# Redesigning a minibinder for a Hyphomicrobiales glucuronosyltransferase

The target was a glucuronosyltransferase from Hyphomicrobiales.

Target sequence: MILVSVGTQLPFDRLIRAIDDIAPKLDEEIVAQIGVTAYRPSNVTFHKTLAPIAYEDLVKQARVLVSHAGIGTILGAQKHKKPIVIFPRQAQFGEHRNDHQLATCRQLRHYKGVYVAETEAMLLETLQRGDLEPLTSSSAPDRRDGLIRFLRDFIDA

Starting binder: QYPDARESFAIIFFLWGGEERGRQLSRLVDRFFELLEQGRADYEKAEIFFSKIVETIRAEHPELGEMAEREKKYALELVERARRAAAQ

The two are predicted to dock like this:
């Protein structure tokens, strides 16, 4: 199952249309949380909103997550060790004020478990792969705690 | 003035630190940007603050380290722009 989410704050018609267009070619169940997106897909199961528990249950069932570069969706993928495909918002389509976040997303192309698809064709190609790697977290807590302590002390000084 | 840099640092911190520590790091960066907006920190303090982030992450994870370096550069450019605007 492919889980698509655009969050609840901003519409993302271009992503939902792209998923709808490629759905017949994937031969796999697609579930989409469309939030406030106006376009209603005809080839996928969709929900405007999902309770947090219901969303988390779908994340656990998913083979792969598809989303914008949202912290919540990246964190969900990491927590449940799922691959994530980021379809970034772009200023040229009126989806963001600028492309700083797009540039950040492009740097993630080589990060294990994160995939970047900027077009419908890239999205289809990526979702057809059987070898998508899970997104996992580092296991070096001492270095992280040391940085937290340093920054806190630096601010408080 | 700093929402784009805050968002990009948050992505880096959650990927590197996970949920709990990523959230803590993001809050610390948000607090530091507030000090910059209030005039209670300057370019020199910003360079020290962000350089520590970069060197710590790069030592463990070179790719995230390079992302953090680019964000440091962007954040310092924003600090300098704000300083110039205030002088005019």
């Amino acid at each position: 199952m492919i889980l698509v989410s655009v969050g609840t704050q901003l519409p993302f018609d271009r992503l939902i249309r792209a998923i709808d267009d490629i759905a017949p070619k994937l031969d796999e169940e697609i579930v989409a949380q469309i939030g406030v997106t106006a376009y209603r897909p005809s080839n996928v199961t969709f929900h405007k909103t999902l309770a947090p528990i219901a969303y988390e249950d779908l994340v656990k069932q998913a083979r792969v997550l598809v989303s914008h570069a949202g912290i919540g969706t990246i964190l969900g993928a990491q927590k449940h060790k799922k691959p994530i495909v980021i379809f970034p918002r772009q200023a040229q389509f009126g989806e963001h004020r600028n492309d700083h976040q797009l540039a950040t997303c492009r740097q993630l192309r080589h990060y294990k478990g994160v995939y970047v698809a900027e077009t419908e064709a890239m999205l289809l190609e990526t979702l057809q792969r059987g070898d998508l790697e899970p997104l996992t977290s580092s296991s070096a807590p001492d270095r992280r705690d040391g940085l937290i302590r340093f920054l806190r002390d630096f601010i408080d000084a | 003035q700093y929402p784009d840099a805050r968002e990009s640092f948050a992505i880096i911190f959650f990927l590197w630190g996970g949920e709990e520590r990523g959230r803590q790091l993001s809050r610390l960066v948000d607090r530091f940007f507030e000090l910059l907006e209030q005039g209670r920190a300057d370019y020199e303090k910003a360079e020290i603050f962000f350089s520590k982030i970069v060197e710590t992450i790069r030592a463990e994870h070179p790719e995230l380290g390079e992302m953090a370096e680019r964000e440091k550069k962007y954040a310092l450019e924003l600090v300098e722009r704000a300083r110039r605007a205030a002088a005019q």

Every structure and outcome here was computed, so better and worse reflect predictions, not measured affinities.

## Around the target's Ile71 and Arg144

We began with L25I+R70A+Y74K. The binder's Leu25 lay against the target's Leu147 and Ile148, its Arg70 against Gln107, and its Tyr74 against His100. Once these swaps were in, predicted affinity was far lower, and we kept the starting design. The variant could not be placed reliably on the target, leaving no contacts to explain why.

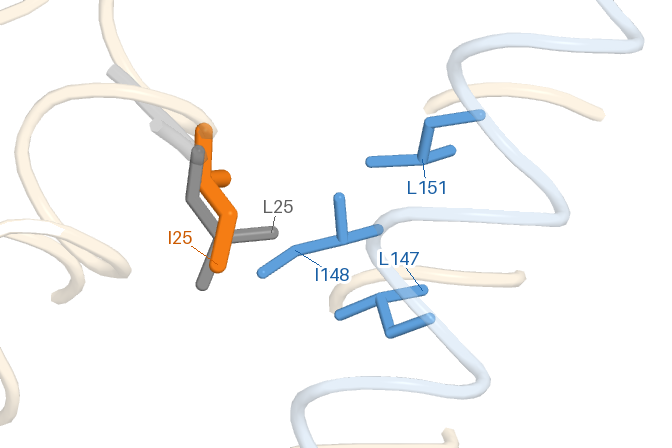
L25I near the target's Leu147, Ile148 and Leu151, with the variant overlaid on the earlier pose (old side chain gray, new orange, target blue). Here and below, any dashes link polar atoms that lie close in one sampled model; the description keeps to bonds found in a majority of the models.

Next came I11Y, where the binder's isoleucine touched the target's Ile71. With tyrosine in place, predicted binding fell, and we dropped the swap. The ring reached the target's Ala69 and Ile74, hydrogen-bonding to Gln101 and the Ala69 backbone. Perhaps its bulk cost more than those contacts repaid.

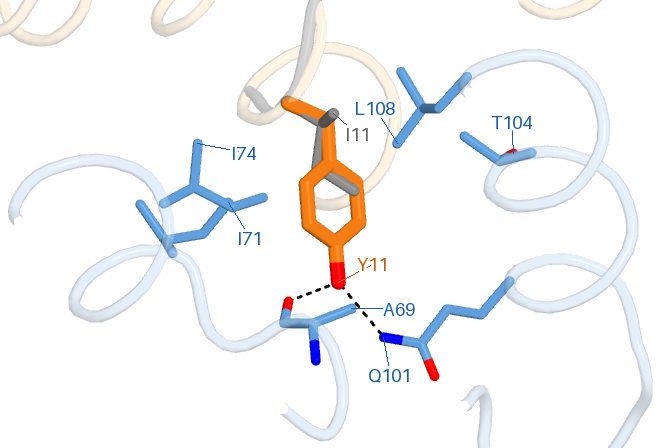
I11Y among the target's Ala69, Ile71, Ile74 and Gln101.

Then we tried E60D+H61S. The binder's Glu60 hydrogen-bonded to the target's Ser138 and touched Arg143, while its His61 rested on Tyr111. This pair improved predicted affinity and gave us a new working design. The binder's Asp60 formed a salt bridge with the target's Arg143, and Ser61 kept only faint contact. The shorter acid may have placed its charge better, though either swap could have contributed.

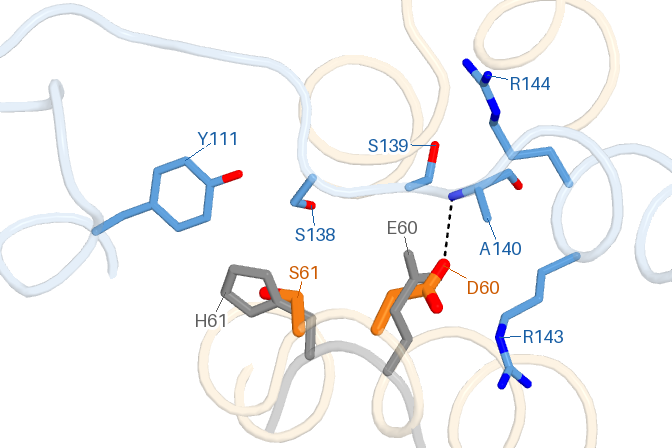
E60D+H61S beside the target's Tyr111, Ser138, Ser139 and Arg143.

In F14R+Q24R, the binder's Phe14 had covered the target's Ile71 and Leu75, and its Gln24 had met Ile148. Once both were arginine, modelled affinity was much lower, so neither stayed. The first lost the target's Leu75, and the second approached its Arg152. Poorer hydrophobic packing and charge repulsion were both plausible causes.

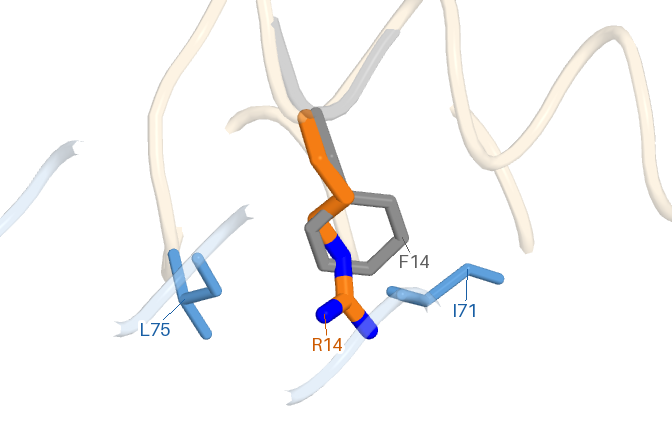
F14R at the target's Ile71 and Leu75.

The following step was I11E+F32L+D60E. The binder's Ile11 had touched the target's Ile71, its Phe32 lay on Phe154 and Ile155, and its Asp60 paired with Arg143. With these swaps, predicted binding fell sharply, and we set them aside. The pose shifted: the binder's Glu11 found no stable partner, Leu32 only grazed the target, and Glu60 paired with the target's Arg144 instead. Lost hydrophobic contact probably contributed.

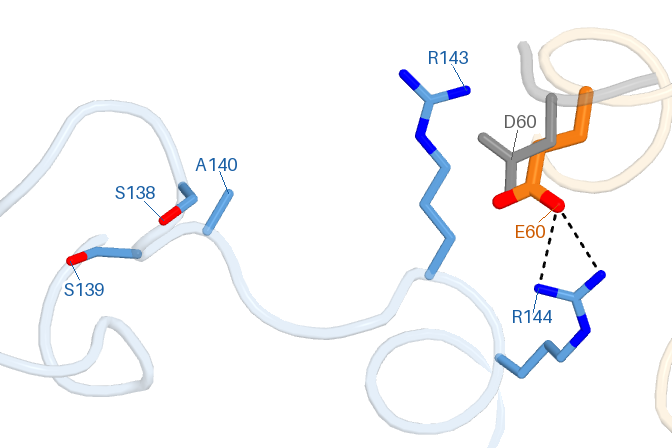
D60E near the target's Ser139, Arg143 and Arg144.

R21D reversed a charge. The binder's Arg21 formed a salt bridge with the target's Asp145 but also sat close to its Arg144. The swap improved predicted affinity and joined the working design. The aspartate paired with the target's Arg144 and still touched Ile148, although it now lay near Asp145. Matching the arginine apparently mattered more than matching the neighbouring acid.

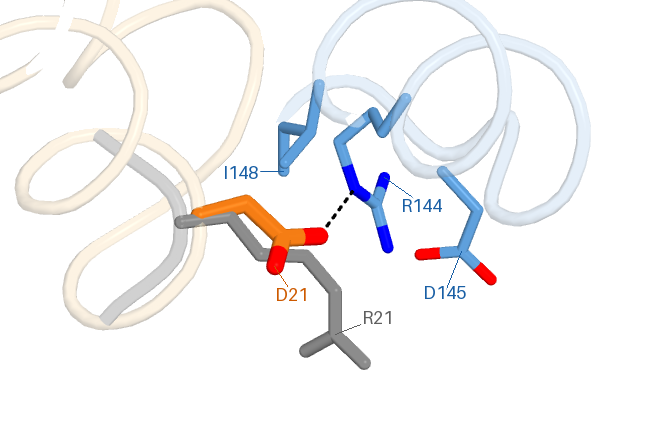
R21D beside the target's Arg144, Asp145 and Ile148.

## From the target's His100 to its Phe154

We moved to G17N+A59L+R70I. The binder's Gly17 brushed the target's Arg144, its Ala59 touched Arg143, and its Arg70 met Gln107. Once these were in, computed affinity was far lower, and we discarded them. Each new residue kept its partner, and the asparagine added a hydrogen bond to the target's Ser139. However, the binder's Asp4 and Ser8 lost contact with the target's His100 and Thr104, suggesting that helix 1 sat less well.

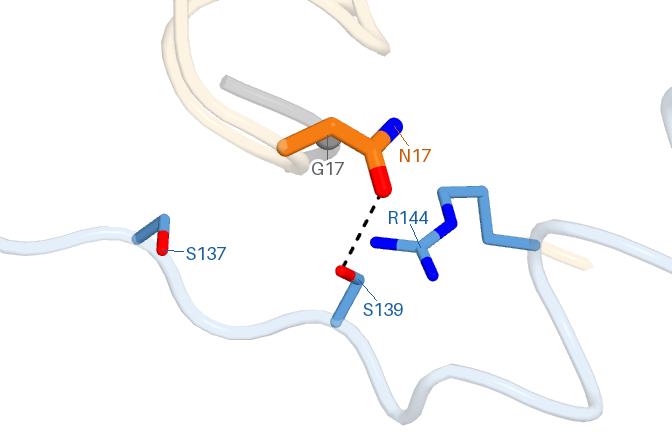
G17N near the target's Ser137, Ser139 and Arg144.

Next was D4S+K52Y. The binder's Asp4 made a salt bridge to the target's Arg97, hydrogen-bonded to Asn98 and touched His100; its Lys52 lay on Phe150. With this pair, predicted binding dropped steeply, and the working design stood. The tyrosine additionally reached the target's Leu147, but the serine kept only His100. Losing the acid's polar contacts was a likely cost, though it was not tested alone.

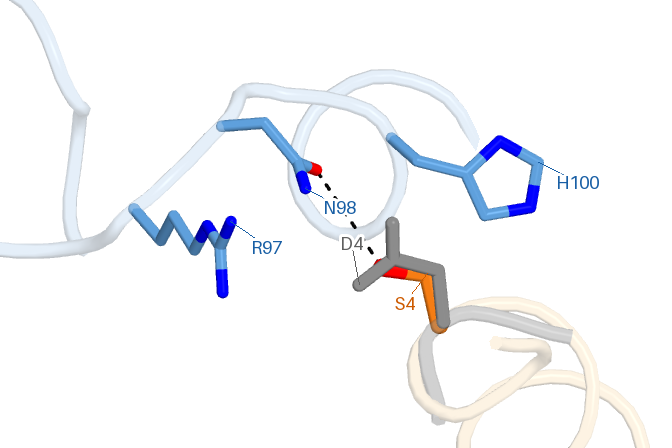
D4S beside the target's Arg97, Asn98 and His100.

Then came F14I+E37A+R70N. The binder's Phe14 sat on the target's Ile71 and Leu75, its Arg70 leaned on Gln107, and its Glu37 had no lasting partner. The combination improved predicted affinity, and we carried all three forward. The isoleucine preserved the hydrophobic contacts, the alanine stayed clear of the target, and the asparagine hydrogen-bonded to the target's Gln107. That amide pairing may have helped, but no swap could be credited individually.

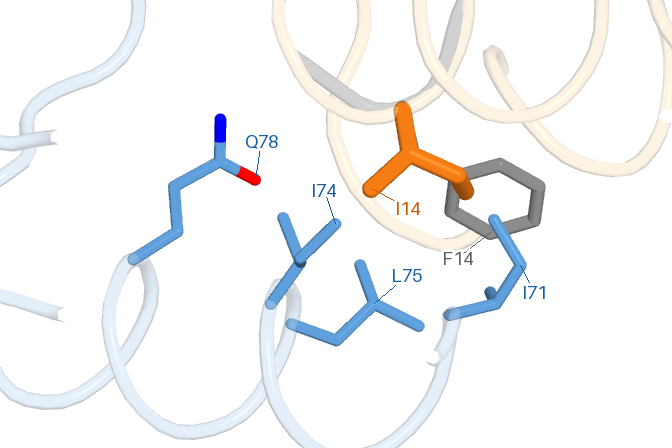
F14I among the target's Ile71, Ile74, Leu75 and Gln78.

For A10V+I53W, the binder's Ala10 skimmed the target's Ile71, and its Ile53 packed against Leu151. Once both were enlarged, expected affinity was much lower, so we kept neither. The valine reached the target's Ile71, but the binder's Ile14 lost it, and the tryptophan made only slight contact with the target's Leu147 and Leu151. The extra bulk probably disturbed the fit.

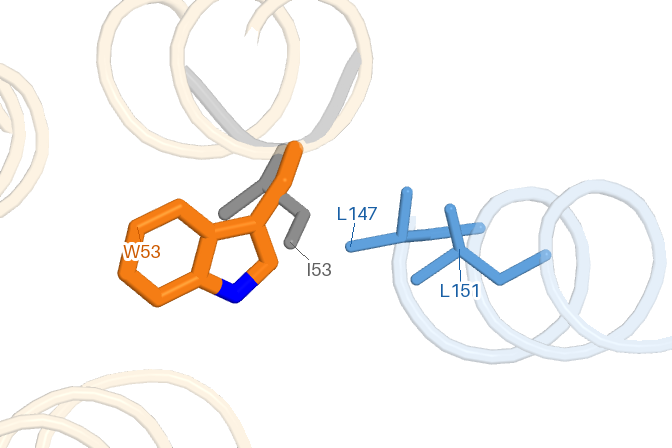
I53W near the target's Leu147 and Leu151.

K45H replaced a binder lysine lying against the target's Phe154. With histidine in place, predicted binding stayed about level, and we retained lysine. The histidine touched the same ring, suggesting that either side chain could provide the packing.

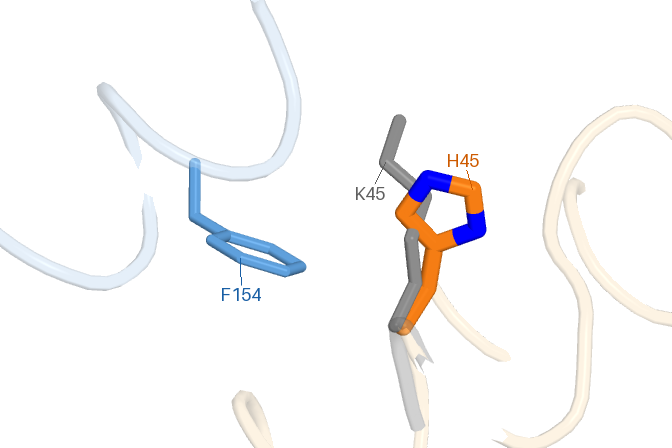
K45H beside the target's Phe154.

## The target's polar patch and Tyr111

In E7R, the binder's glutamate had hydrogen-bonded to the target's His96 and formed a salt bridge with Arg97. The swap left predicted affinity essentially as it was, and we did not adopt it. The arginine hydrogen-bonded instead to the target's Gln101 and Ala69 backbone, apparently trading one set of polar partners for another.

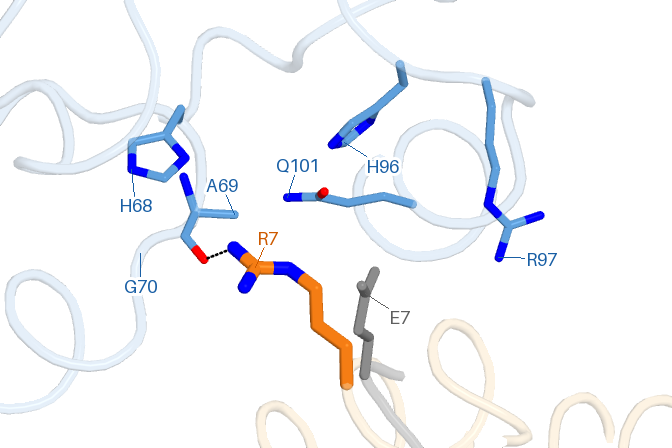
E7R among the target's Ala69, His96, Arg97 and Gln101.

We turned to E71I, at a binder glutamate hydrogen-bonded to the target's His100. Once isoleucine was there, modelled affinity was far lower, and the glutamate stayed. Isoleucine cannot make that bond and found no consistent contact. The binder's Glu7 also lost its salt bridge, but E7R had tolerated that, making the target's His100 the likelier explanation.

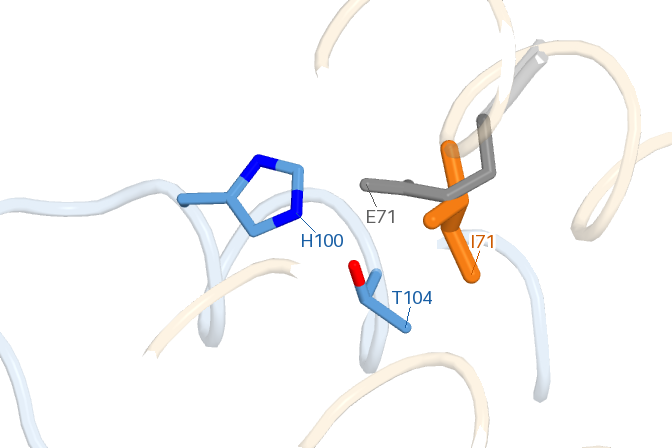
E71I near the target's His100 and Thr104.

The next step was A5S+L64Y. The binder's Ala5 grazed the target's His100, and its Leu64 rested on Tyr111. With these in place, predicted binding fell, and we left them out. The serine's contact remained faint, while the new tyrosine still touched the target's Tyr111 and added a hydrogen bond through its own backbone. The contacts did not clearly explain the decline.

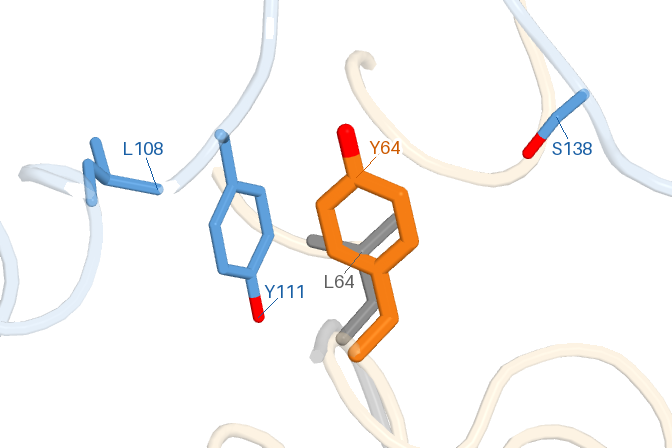
L64Y beside the target's Leu108, Tyr111 and Ser138.

Then we tried D4E+R23T+E71Y. The binder's Asp4 engaged the target's Arg97, Asn98 and His100, its Arg23 brushed Ile71 and Leu75, and its Glu71 bonded to His100. This set greatly weakened predicted affinity and was dropped. The longer acid lost the salt bridge to the target's Arg97, the threonine had no steady partner, and the tyrosine bonded to the target's Thr104 instead of His100. Both polar losses echoed earlier steps and may have contributed.

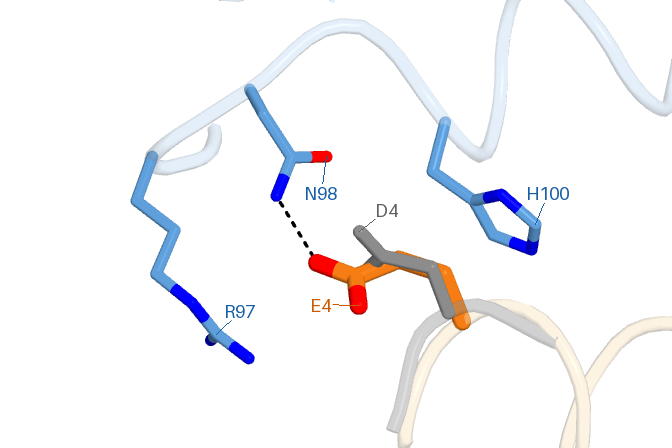
D4E beside the target's Arg97, Asn98 and His100.

## The target's hydrophobic surfaces

In I14Y+L25R, the binder's Ile14 had touched the target's Ile71 and Leu75, and its Leu25 had touched Leu147 and Ile148. Once both were swapped, predicted affinity was much lower, and we kept the working design. The tyrosine held the same contacts. The arginine hydrogen-bonded to the backbone of the target's Arg144, but brought positive charge close to that residue and onto a hydrophobic patch, a plausible penalty.

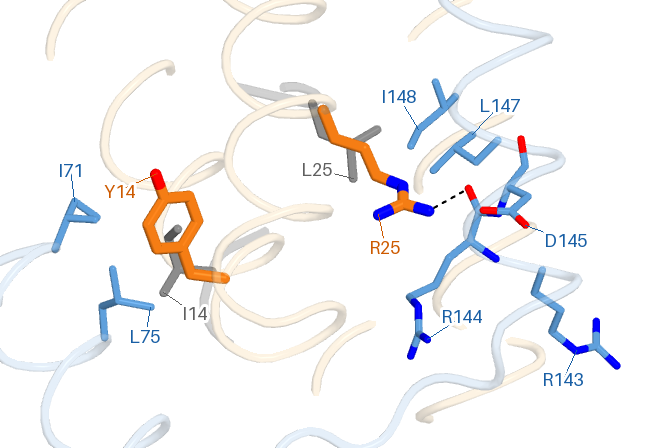
I14Y+L25R with the target's Ile71, Leu75, Arg144, Leu147 and Ile148.

Next came E7Q+L15K. The binder's Glu7 engaged the target's His96 and Arg97, while its Leu15 nestled among Ile74, Leu108 and Leu135. With this pair, computed binding fell sharply, and neither was kept. The glutamine moved to the target's Ala69 and Gln101, much as arginine had without predicted harm. Suspicion therefore fell on the lysine, which reached the backbone of the target's Lys112 but lost Ile74 and put a charge among leucines.

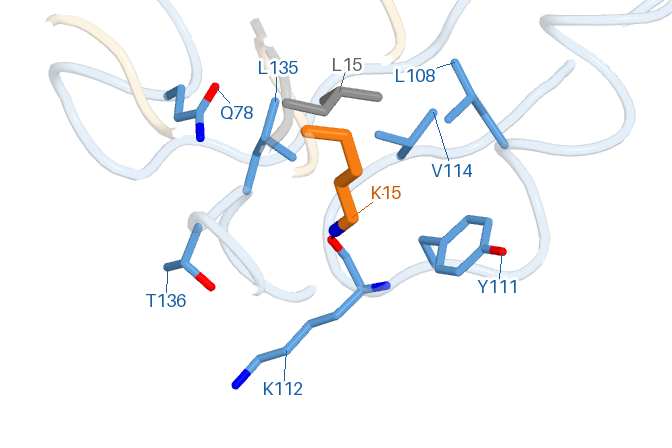
L15K among the target's Leu108, Tyr111, Lys112 and Leu135.

L28I changed a binder leucine touching the target's Ile148, Leu151, Arg152 and Ile155. It left predicted affinity about the same, and we stayed with leucine. The isoleucine retained only the target's Ile148 and Leu151, which apparently sufficed.

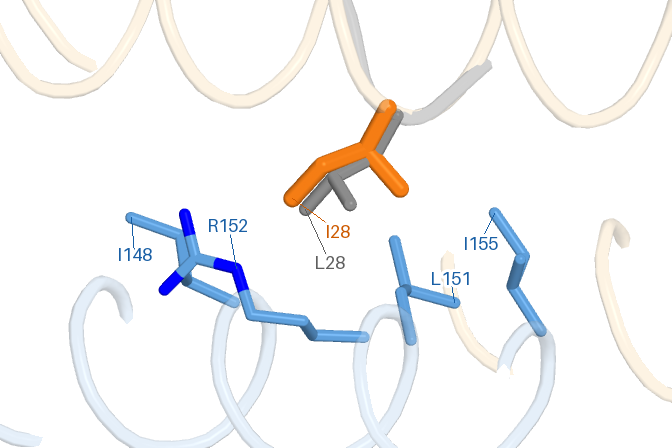
L28I near the target's Ile148, Leu151, Arg152 and Ile155.

## The whole interface

The best design carried F14I+R21D+E37A+E60D+H61S+R70N. It had a confidently modelled interface and was predicted to bind far better than the starting design.

Final binder: QYPDARESFAIIFILWGGEEDGRQLSRLVDRFFELLAQGRADYEKAEIFFSKIVETIRADSPELGEMAENEKKYALELVERARRAAAQ

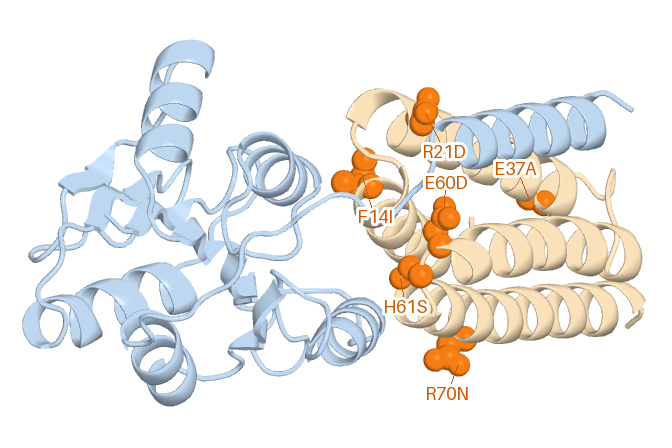
The final complex, with the target pale blue, the binder pale orange and the changed side chains as orange spheres.

So what did this target want? The predictions favored hydrophobic side chains on two surfaces. The binder's Ile14 and Leu15 covered the target's Ile71, Ile74, Leu75 and Leu108, while its Trp16, Leu25, Leu28, Phe32, Phe49 and Ile53 lined the target helix running from Leu147 to Ile155.

Around those surfaces, the predictions favored well-placed acids: binder Asp21 for the target's Arg144 and Glu71 for His100, both supported by single swaps. Binder Asp60 for the target's Arg143, Asp4 for Arg97, and the amide of Asn70 for Gln107 also looked suitable, on evidence from combined swaps. Binder positions 7, 28 and 45 tolerated the alternatives tried alone.

The predictions argued against tyrosine at binder position 11 and, less directly, against tryptophan at 53 or charges at 11, 14, 15 and 25. Extra contacts alone did not ensure better predicted binding.